Interviewer: An arginine reaches out from a strand of our target, an Activator of Hsp90 ATPase-like protein from Microbacterium, toward the CDR2 loop of a nanobody.

The target sequence is: MPFRNAATLQAWLEEFLASGDHAGFAGTVRVIPQDGADGADTGLVGVKFERLSTTTAIRPEQPGSARWLVSFEPRDTPVSMPPEQVSALAEDLTYVARLCRFLEQKSAQYLEGDQP

The starting nanobody is: QVQLQESGGGLVQAGGSLRLSCAASGFTVGALLDGWYRQAPGKEREFVAWILFGDYTNYADSVKGRFTISRDNAKNTVYLQMNSLKPEDTAVYYCARLTLDDFDVNRYWGQGTQVTVSS

In silico complex, binder last:
Amino acid sequence: MPFRNAATLQAWLEEFLASGDHAGFAGTVRVIPQDGADGADTGLVGVKFERLSTTTAIRPEQPGSARWLVSFEPRDTPVSMPPEQVSALAEDLTYVARLCRFLEQKSAQYLEGDQP
Amino acid sequence: QVQLQESGGGLVQAGGSLRLSCAASGFTVGALLDGWYRQAPGKEREFVAWILFGDYTNYADSVKGRFTISRDNAKNTVYLQMNSLKPEDTAVYYCARLTLDDFDVNRYWGQGTQVTVSS
Repeated sequence: MPFRNAATLQAWLEEFLASGDHAGFAGTVRVIPQDGADGADTGLVGVKFERLSTTTAIRPEQPGSARWLVSFEPRDTPVSMPPEQVSALAEDLTYVARLCRFLEQKSAQYLEGDQP
Repeated sequence: QVQLQESGGGLVQAGGSLRLSCAASGFTVGALLDGWYRQAPGKEREFVAWILFGDYTNYADSVKGRFTISRDNAKNTVYLQMNSLKPEDTAVYYCARLTLDDFDVNRYWGQGTQVTVSS
């Protein structure tokens, strides 16, 4: 059975965005559908920061896990920022962490309560 | 200008092993995902495996435990180690890359490499 197909993940993302807790995030988040085991439509959340070009994704720790991680693309070039921009990035990262925790909460509720 | 180049295909006896490679070049944005798909004669292309940034992987059930995807970020190359090969693994294997560029998700394909597993 699909655990968090793209449609489910999209609904969770929309719920998070509607809560108003996304204020101050200058970047973009979107569901990225992916192929998975047993033809399961499993999704990732792609993150694009306005202030950092590093590609970022929010993804399960393991397939089927209720825990989620934020993964950053490896870099081979340095990033340098003045302190004000570092502070702005910190706000963006806090937002991403809140979204990641939200996805964990939804995943845990889904595993405990909803049986397809 | 962007290119995905597969290598490592060939003929192998059942129970044998092969390692496919996919070298990426010409990309100006980082890979979100790299993956392998395969297409057997008369069948639709099917998912085999993908890897996110080198550390998060997913596999089709038919290959779990036998195939391992990995990535060398310094070489911009993704690998598929195929062990315990079966005749039903015979197919053209395609490397794929998905990038996230601001507002666009883009998918790129290699030319394919033939894997033939004899019984």

How do they meet?

Designer: Structures and binding outcomes alike are a model's predictions, not measurements. Numbering each chain sequentially, without an antibody scheme, that arginine is target R59. CDR3 lies near target R30, and the framework meets the target's D35 loop. Each variant changes the reference, the best binder so far.

Interviewer: What do G30P and G54D do?

Designer: Predicted affinity holds about level, so neither is kept. In CDR1, P30 rests against target E73. In CDR2, D54 adds a salt bridge to target R59 and a hydrogen bond to S71, where glycine has no steady contact, but some packing elsewhere is lost.

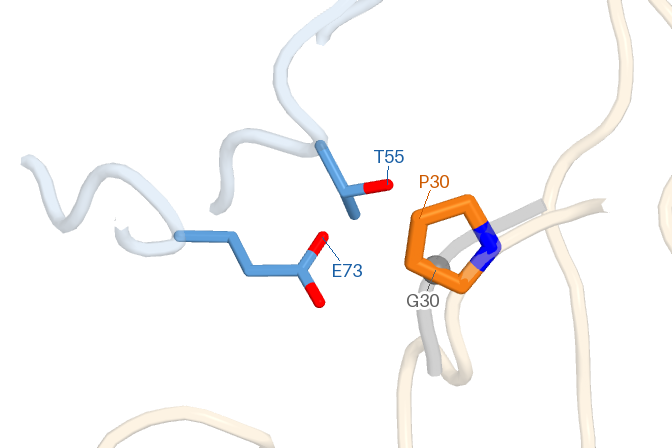
G30P beside target T55 and E73, with the old side chain gray, the new one orange and target residues blue. Throughout, dashed lines are the polar contacts of just the one model drawn; the discussion ignores those that don't recur across predictions.

Interviewer: And F53V, D55R and D102N?

Designer: That variant scores below the reference. Binder F53 spreads across target T55, T56 and S71 through P74, whereas valine reaches only S71 and E73. D55R removes a salt bridge to target R59. These losses probably outweigh the new hydrogen bond from N102 to target K48.

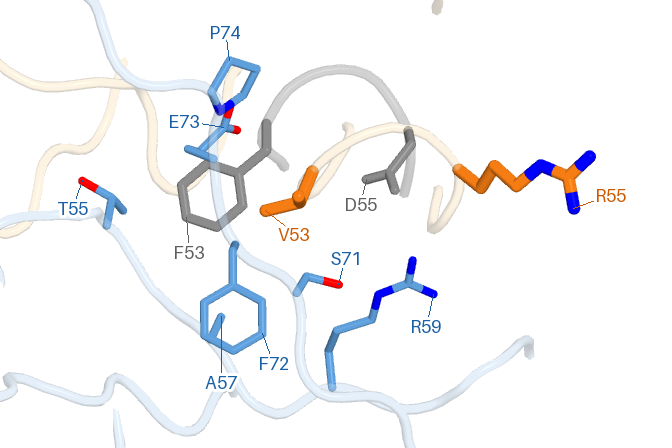
F53V and D55R with target T55, R59, S71 and E73.

Interviewer: What about L100W, F103G and V105L in CDR3?

Designer: Predicted affinity rises, and this becomes the reference. Leucine at 100 touches target R30, I32 and G46; tryptophan gives up I32 but adds T28, V47 and K48. Its broad ring plausibly suits the long carbon stems of arginine and lysine. G103 loses a backbone hydrogen bond to target R30, while L105 settles against that residue. No single change can claim the gain.

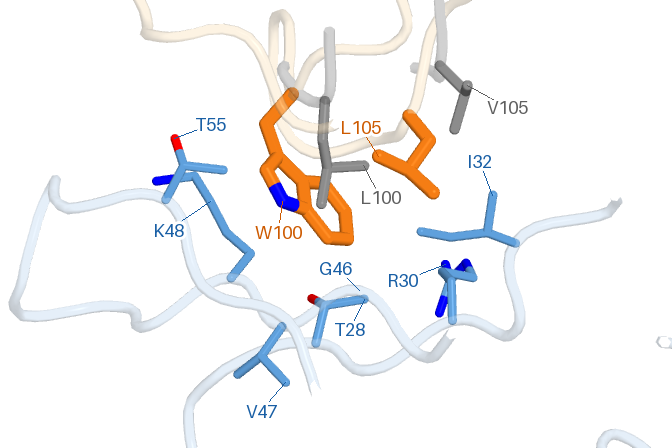
L100W and V105L among target T28, R30, I32 and K48.

Interviewer: How do L52E, Y56D and W100M fare?

Designer: Predicted affinity falls steeply. In the reference, L52 lies against target A57 and R59, Y56 against target R59 and P60, and W100 across the strands. The variant has no reliable pose, so lost packing is only a possible explanation.

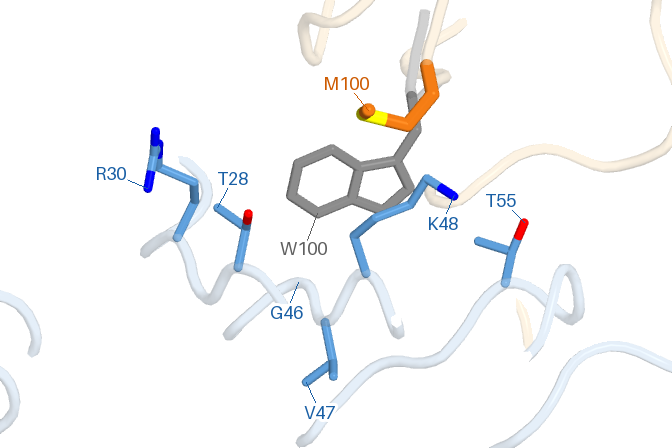
W100M overlaid on the reference pose, with target T28, R30 and K48.

Interviewer: And L52F, Y56D and L98E?

Designer: Far below the reference, again with no dependable placement. Both this variant and the previous one lose the Y56 ring, but here a charge also replaces L98, which touches hydrophobic target I32. The causes cannot be separated.

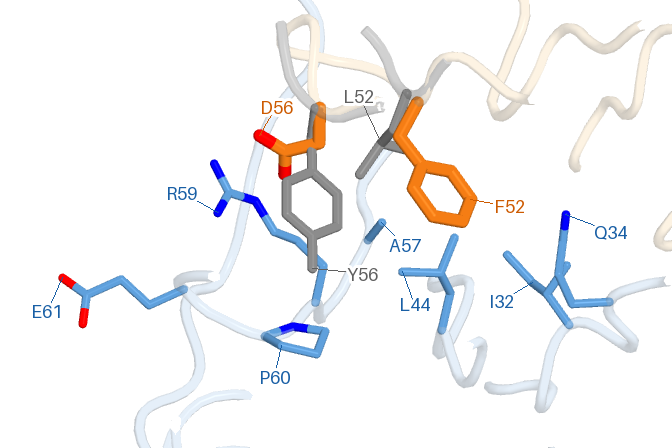
Y56D and L52F overlaid on the reference pose, near target L44, A57, R59 and P60.

Interviewer: What happens with L32Y, Y56T and D104T?

Designer: Predicted affinity falls. In CDR1, Y32 keeps leucine's contacts and adds target A57 and the T56 backbone. However, binder T56 trades tyrosine's packing for a hydrogen bond to target R59, and T104 loses a salt bridge to target R30, which may cost more.

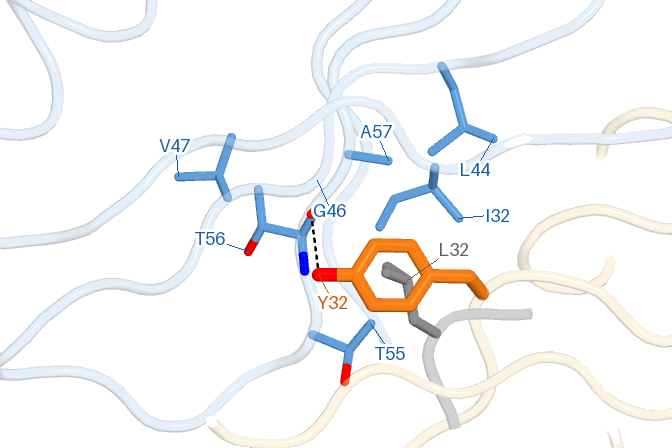
L32Y with target I32, G46, T55, T56 and A57.

Interviewer: What about G30E, F53M and Y56H?

Designer: The variant scores below the reference. G30 hydrogen-bonds to target T55 through its backbone, whereas glutamate sits near target E73 and D76, where repulsion is likely. M53 also loses target F72, and H56 loses target P60.

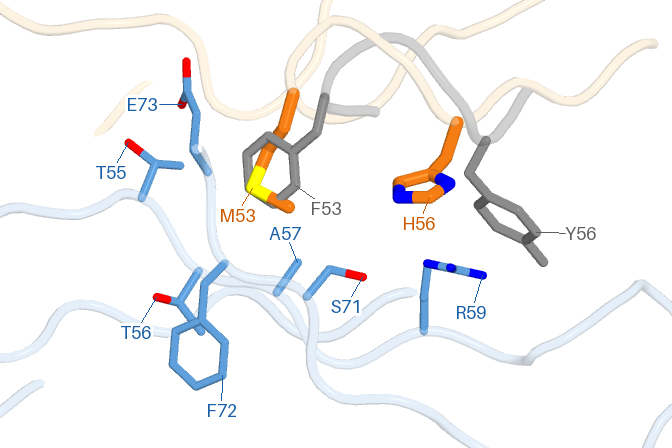
F53M and Y56H with target T55, R59, F72 and E73.

Interviewer: And A31L, F53L and Y56R?

Designer: There is a large fall in predicted affinity. L31 gains a backbone hydrogen bond to target T55, but L53 covers less than phenylalanine. R56 loses target P60 and puts a positive charge beside R59, probably an unfavorable pairing.

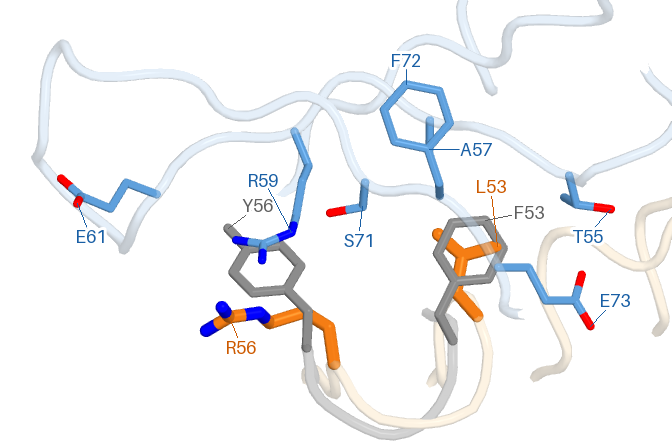
F53L and Y56R near target T55, R59, S71 and E73.

Interviewer: How about L52E with Y56I?

Designer: It scores far below the reference. E52 exchanges leucine's packing for contact with target L44 and a salt bridge to R59. I56 only grazes target R59 and loses P60. The bridge apparently cannot replace what leucine and tyrosine supply.

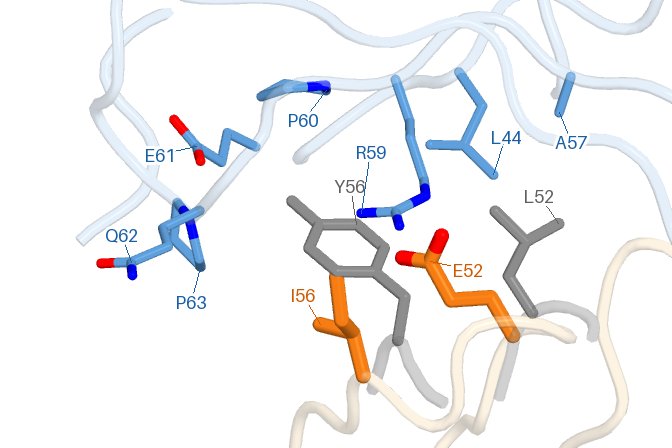
Y56I and L52E with target L44, A57, R59 and P60.

Interviewer: What do V29T, G30P and G103D give?

Designer: Essentially a tie, so the reference stays. Unlike glycine, D103 engages the target, with a salt bridge to K48 and hydrogen bonds to T28 and R30. T29 has no steady contact. Proline at 30 touches target E73 but loses the backbone bond to T55, possibly offsetting a gain.

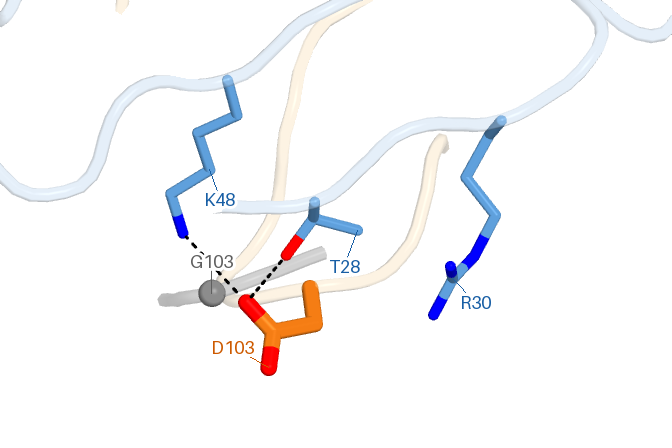
G103D with target T28, R30 and K48.

Interviewer: And D55I with W100Y?

Designer: Predicted affinity falls sharply. Of tryptophan's partners, tyrosine retains only target K48, while picking up T55. Binder position 55 has little contact either way, which points toward the smaller ring as the cause without proving it.

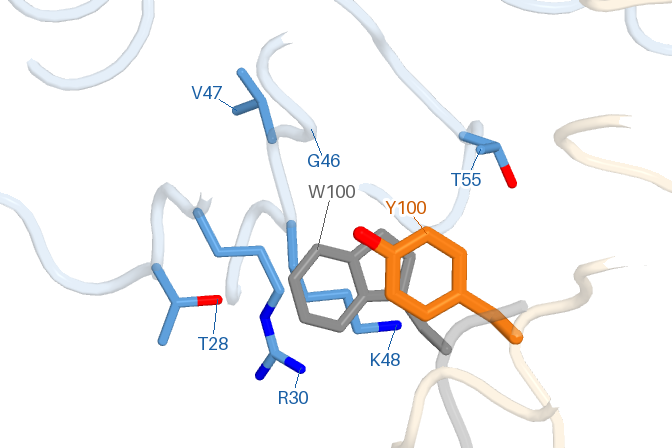
W100Y among target T28, R30, K48 and T55.

Interviewer: What about F53L and R107Y?

Designer: Predicted affinity is roughly unchanged, and neither is carried forward. L53 keeps target T55, T56, A57 and S71 but loses F72 and E73. In CDR3, Y107 replaces a salt bridge to target D35 with hydrogen bonds to Q34 and the P33 backbone. Leucine at 53 thus seems tolerable in this company.

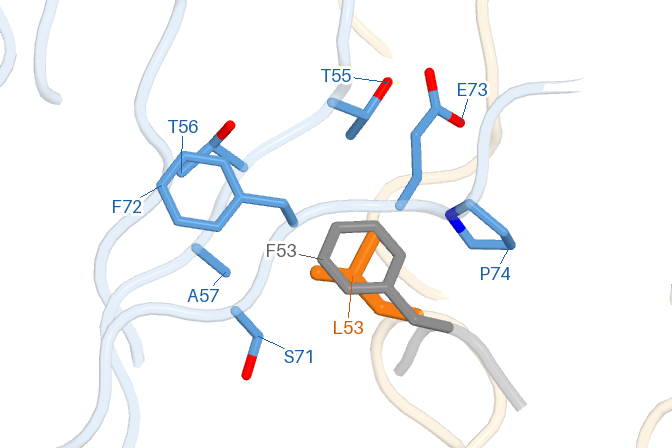
F53L with target T55, A57, S71, F72 and E73.

Interviewer: And G54D together with G103D?

Designer: This scores above the reference and replaces it. Both glycines lack steady contacts, whereas D54 pairs with target R59 and S71, and D103 with target K48, T28 and R30. Each acid meets a positive charge. Their earlier ties both include G30P, so proline may mask a benefit, or both aspartates may be needed.

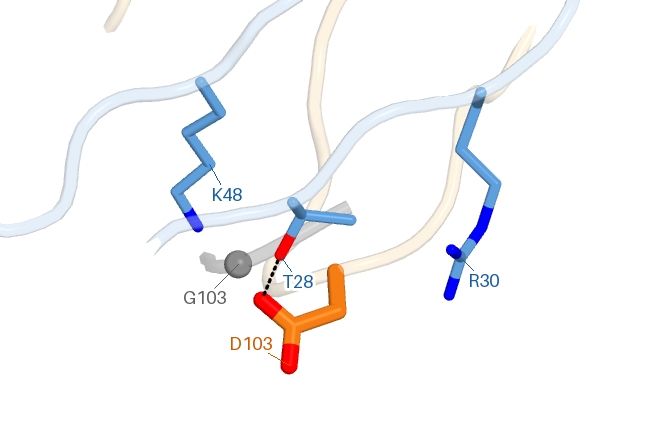
G103D beside target T28, R30 and K48.

Interviewer: How do V29T, L98V and R107Q fare?

Designer: Predicted affinity rises, and all three are kept. Position 29 still has no steady contact, and V98 touches target I32 and P33 as leucine does. Q107 replaces arginine's hydrogen bonds to target P33 and Q34 with packing, and bonds to the D35 backbone. Framework F47 gains a backbone bond to target G36. A closer fit along this loop may explain the rise.

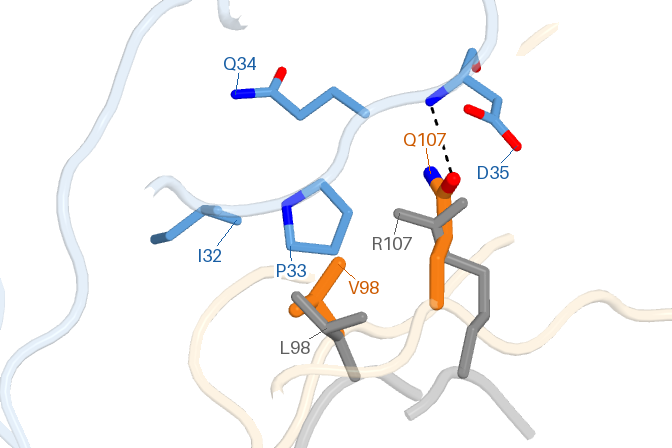
R107Q and L98V along target I32, P33, Q34 and D35.

Interviewer: What about D54S and T57V?

Designer: The variant scores below the reference. Serine loses aspartate's links to target R59 and S71. Binder position 57 hardly meets the target before or after, so those links are the likelier cause.

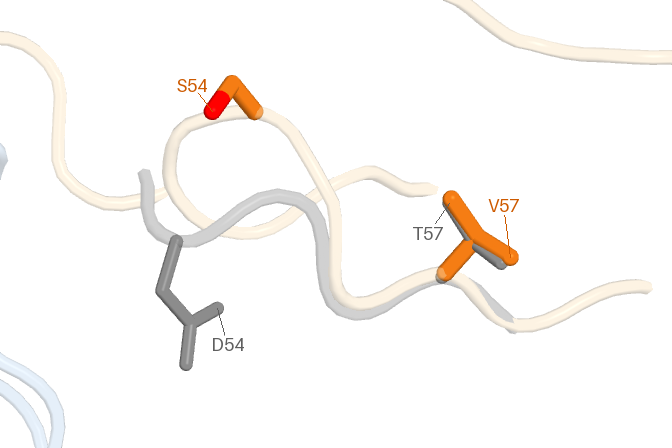
D54S and T57V, with the old binder laid onto the new pose and no target residue close enough to draw.

Interviewer: And L32N, D104N and L105I?

Designer: Predicted affinity falls a long way. Both N32 and I105 lose contact with target I32, while position 104 still only brushes target R30. Binder W100 also shifts off target T28 and R30. The hydrophobic cover around target I32 may help seat CDR3.

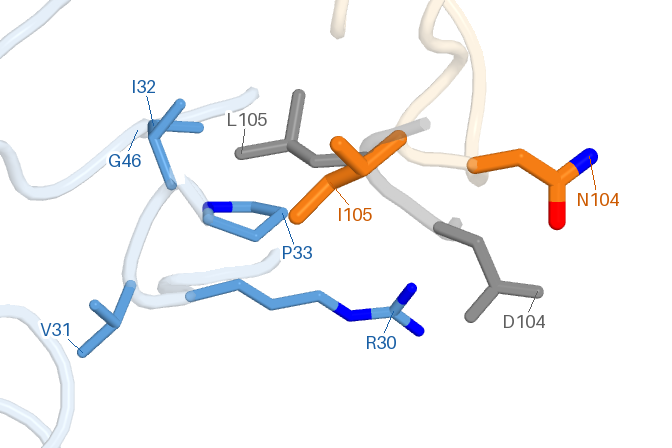
L105I and D104N near target R30, I32 and P33.

Interviewer: What do W100F, L105I and Q107E do?

Designer: They score far below the reference. F100 and I105 keep the same partners, while E107 loses the bond to the target's D35 backbone and bonds to Q34. The contacts do not explain so large a fall, though a smaller ring or an acid near target D35 might contribute.

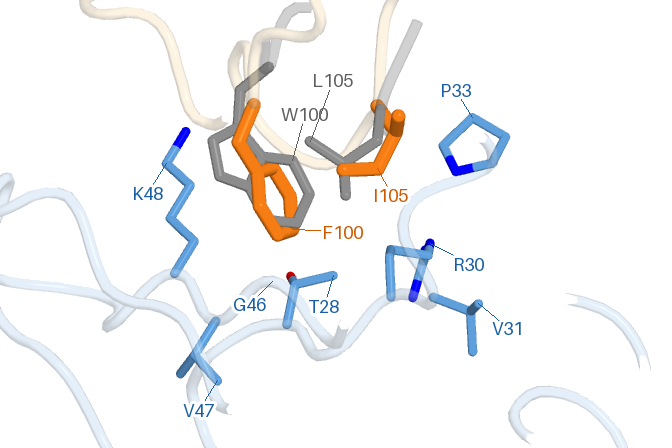
W100F and L105I with target T28, R30, P33 and K48.

Interviewer: And N58G with D104E?

Designer: Predicted affinity falls. E104 forms a salt bridge to target R30, which aspartate scarcely reaches, but G58 in CDR2 loses a hydrogen bond to the target's D41 backbone. Binder Q107 also loses loop contacts. Together, these losses may outweigh the bridge.

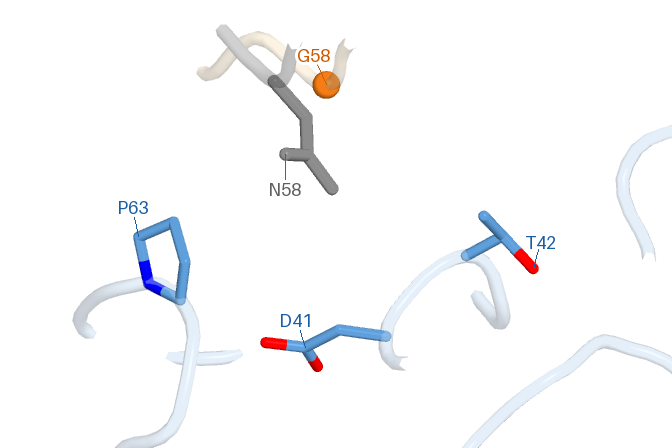
N58G with target D41, T42 and P63.

Interviewer: Which design comes out best overall?

Designer: The one carrying V29T, G54D, L98V, L100W, F103D, V105L and R107Q. It scores far above the start, with a confidently predicted interface.

Its sequence is: QVQLQESGGGLVQAGGSLRLSCAASGFTTGALLDGWYRQAPGKEREFVAWILFDDYTNYADSVKGRFTISRDNAKNTVYLQMNSLKPEDTAVYYCARVTWDDDDLNQYWGQGTQVTVSS

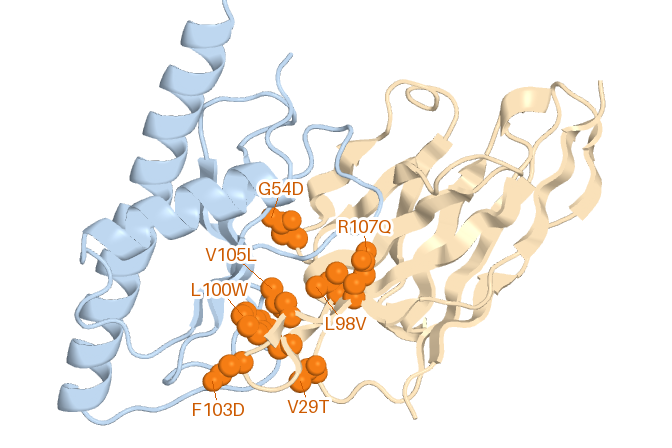
The whole final complex, with the target pale blue, the binder pale orange and side chains that differ from the start as orange spheres.

Interviewer: So what does this target want from a binder?

Designer: The changes come in groups, so individual roles are inferred. The predictions favor broad rings on the strands: W100 across target T28, R30 and G46 through K48, and Y56 against target R59 and P60. Every variant replacing either scores lower. Binder position 53 suits a bulky hydrophobic group, with phenylalanine retained and leucine sometimes tolerated.

Beside that packing, they favor D54 and D103 together, facing target R59 and K48. They also favor nonpolar L32, V98 and L105 around target I32, leucine at 52 against target A57, and the neutral amides N58 and Q107 bonding to the target's loop backbone.

They argue against shrinking the rings at 56 and 100, placing polar groups against target I32, and putting like charges near target R59 or E73. A new salt bridge is not expected to pay if it costs established packing or hydrogen bonds.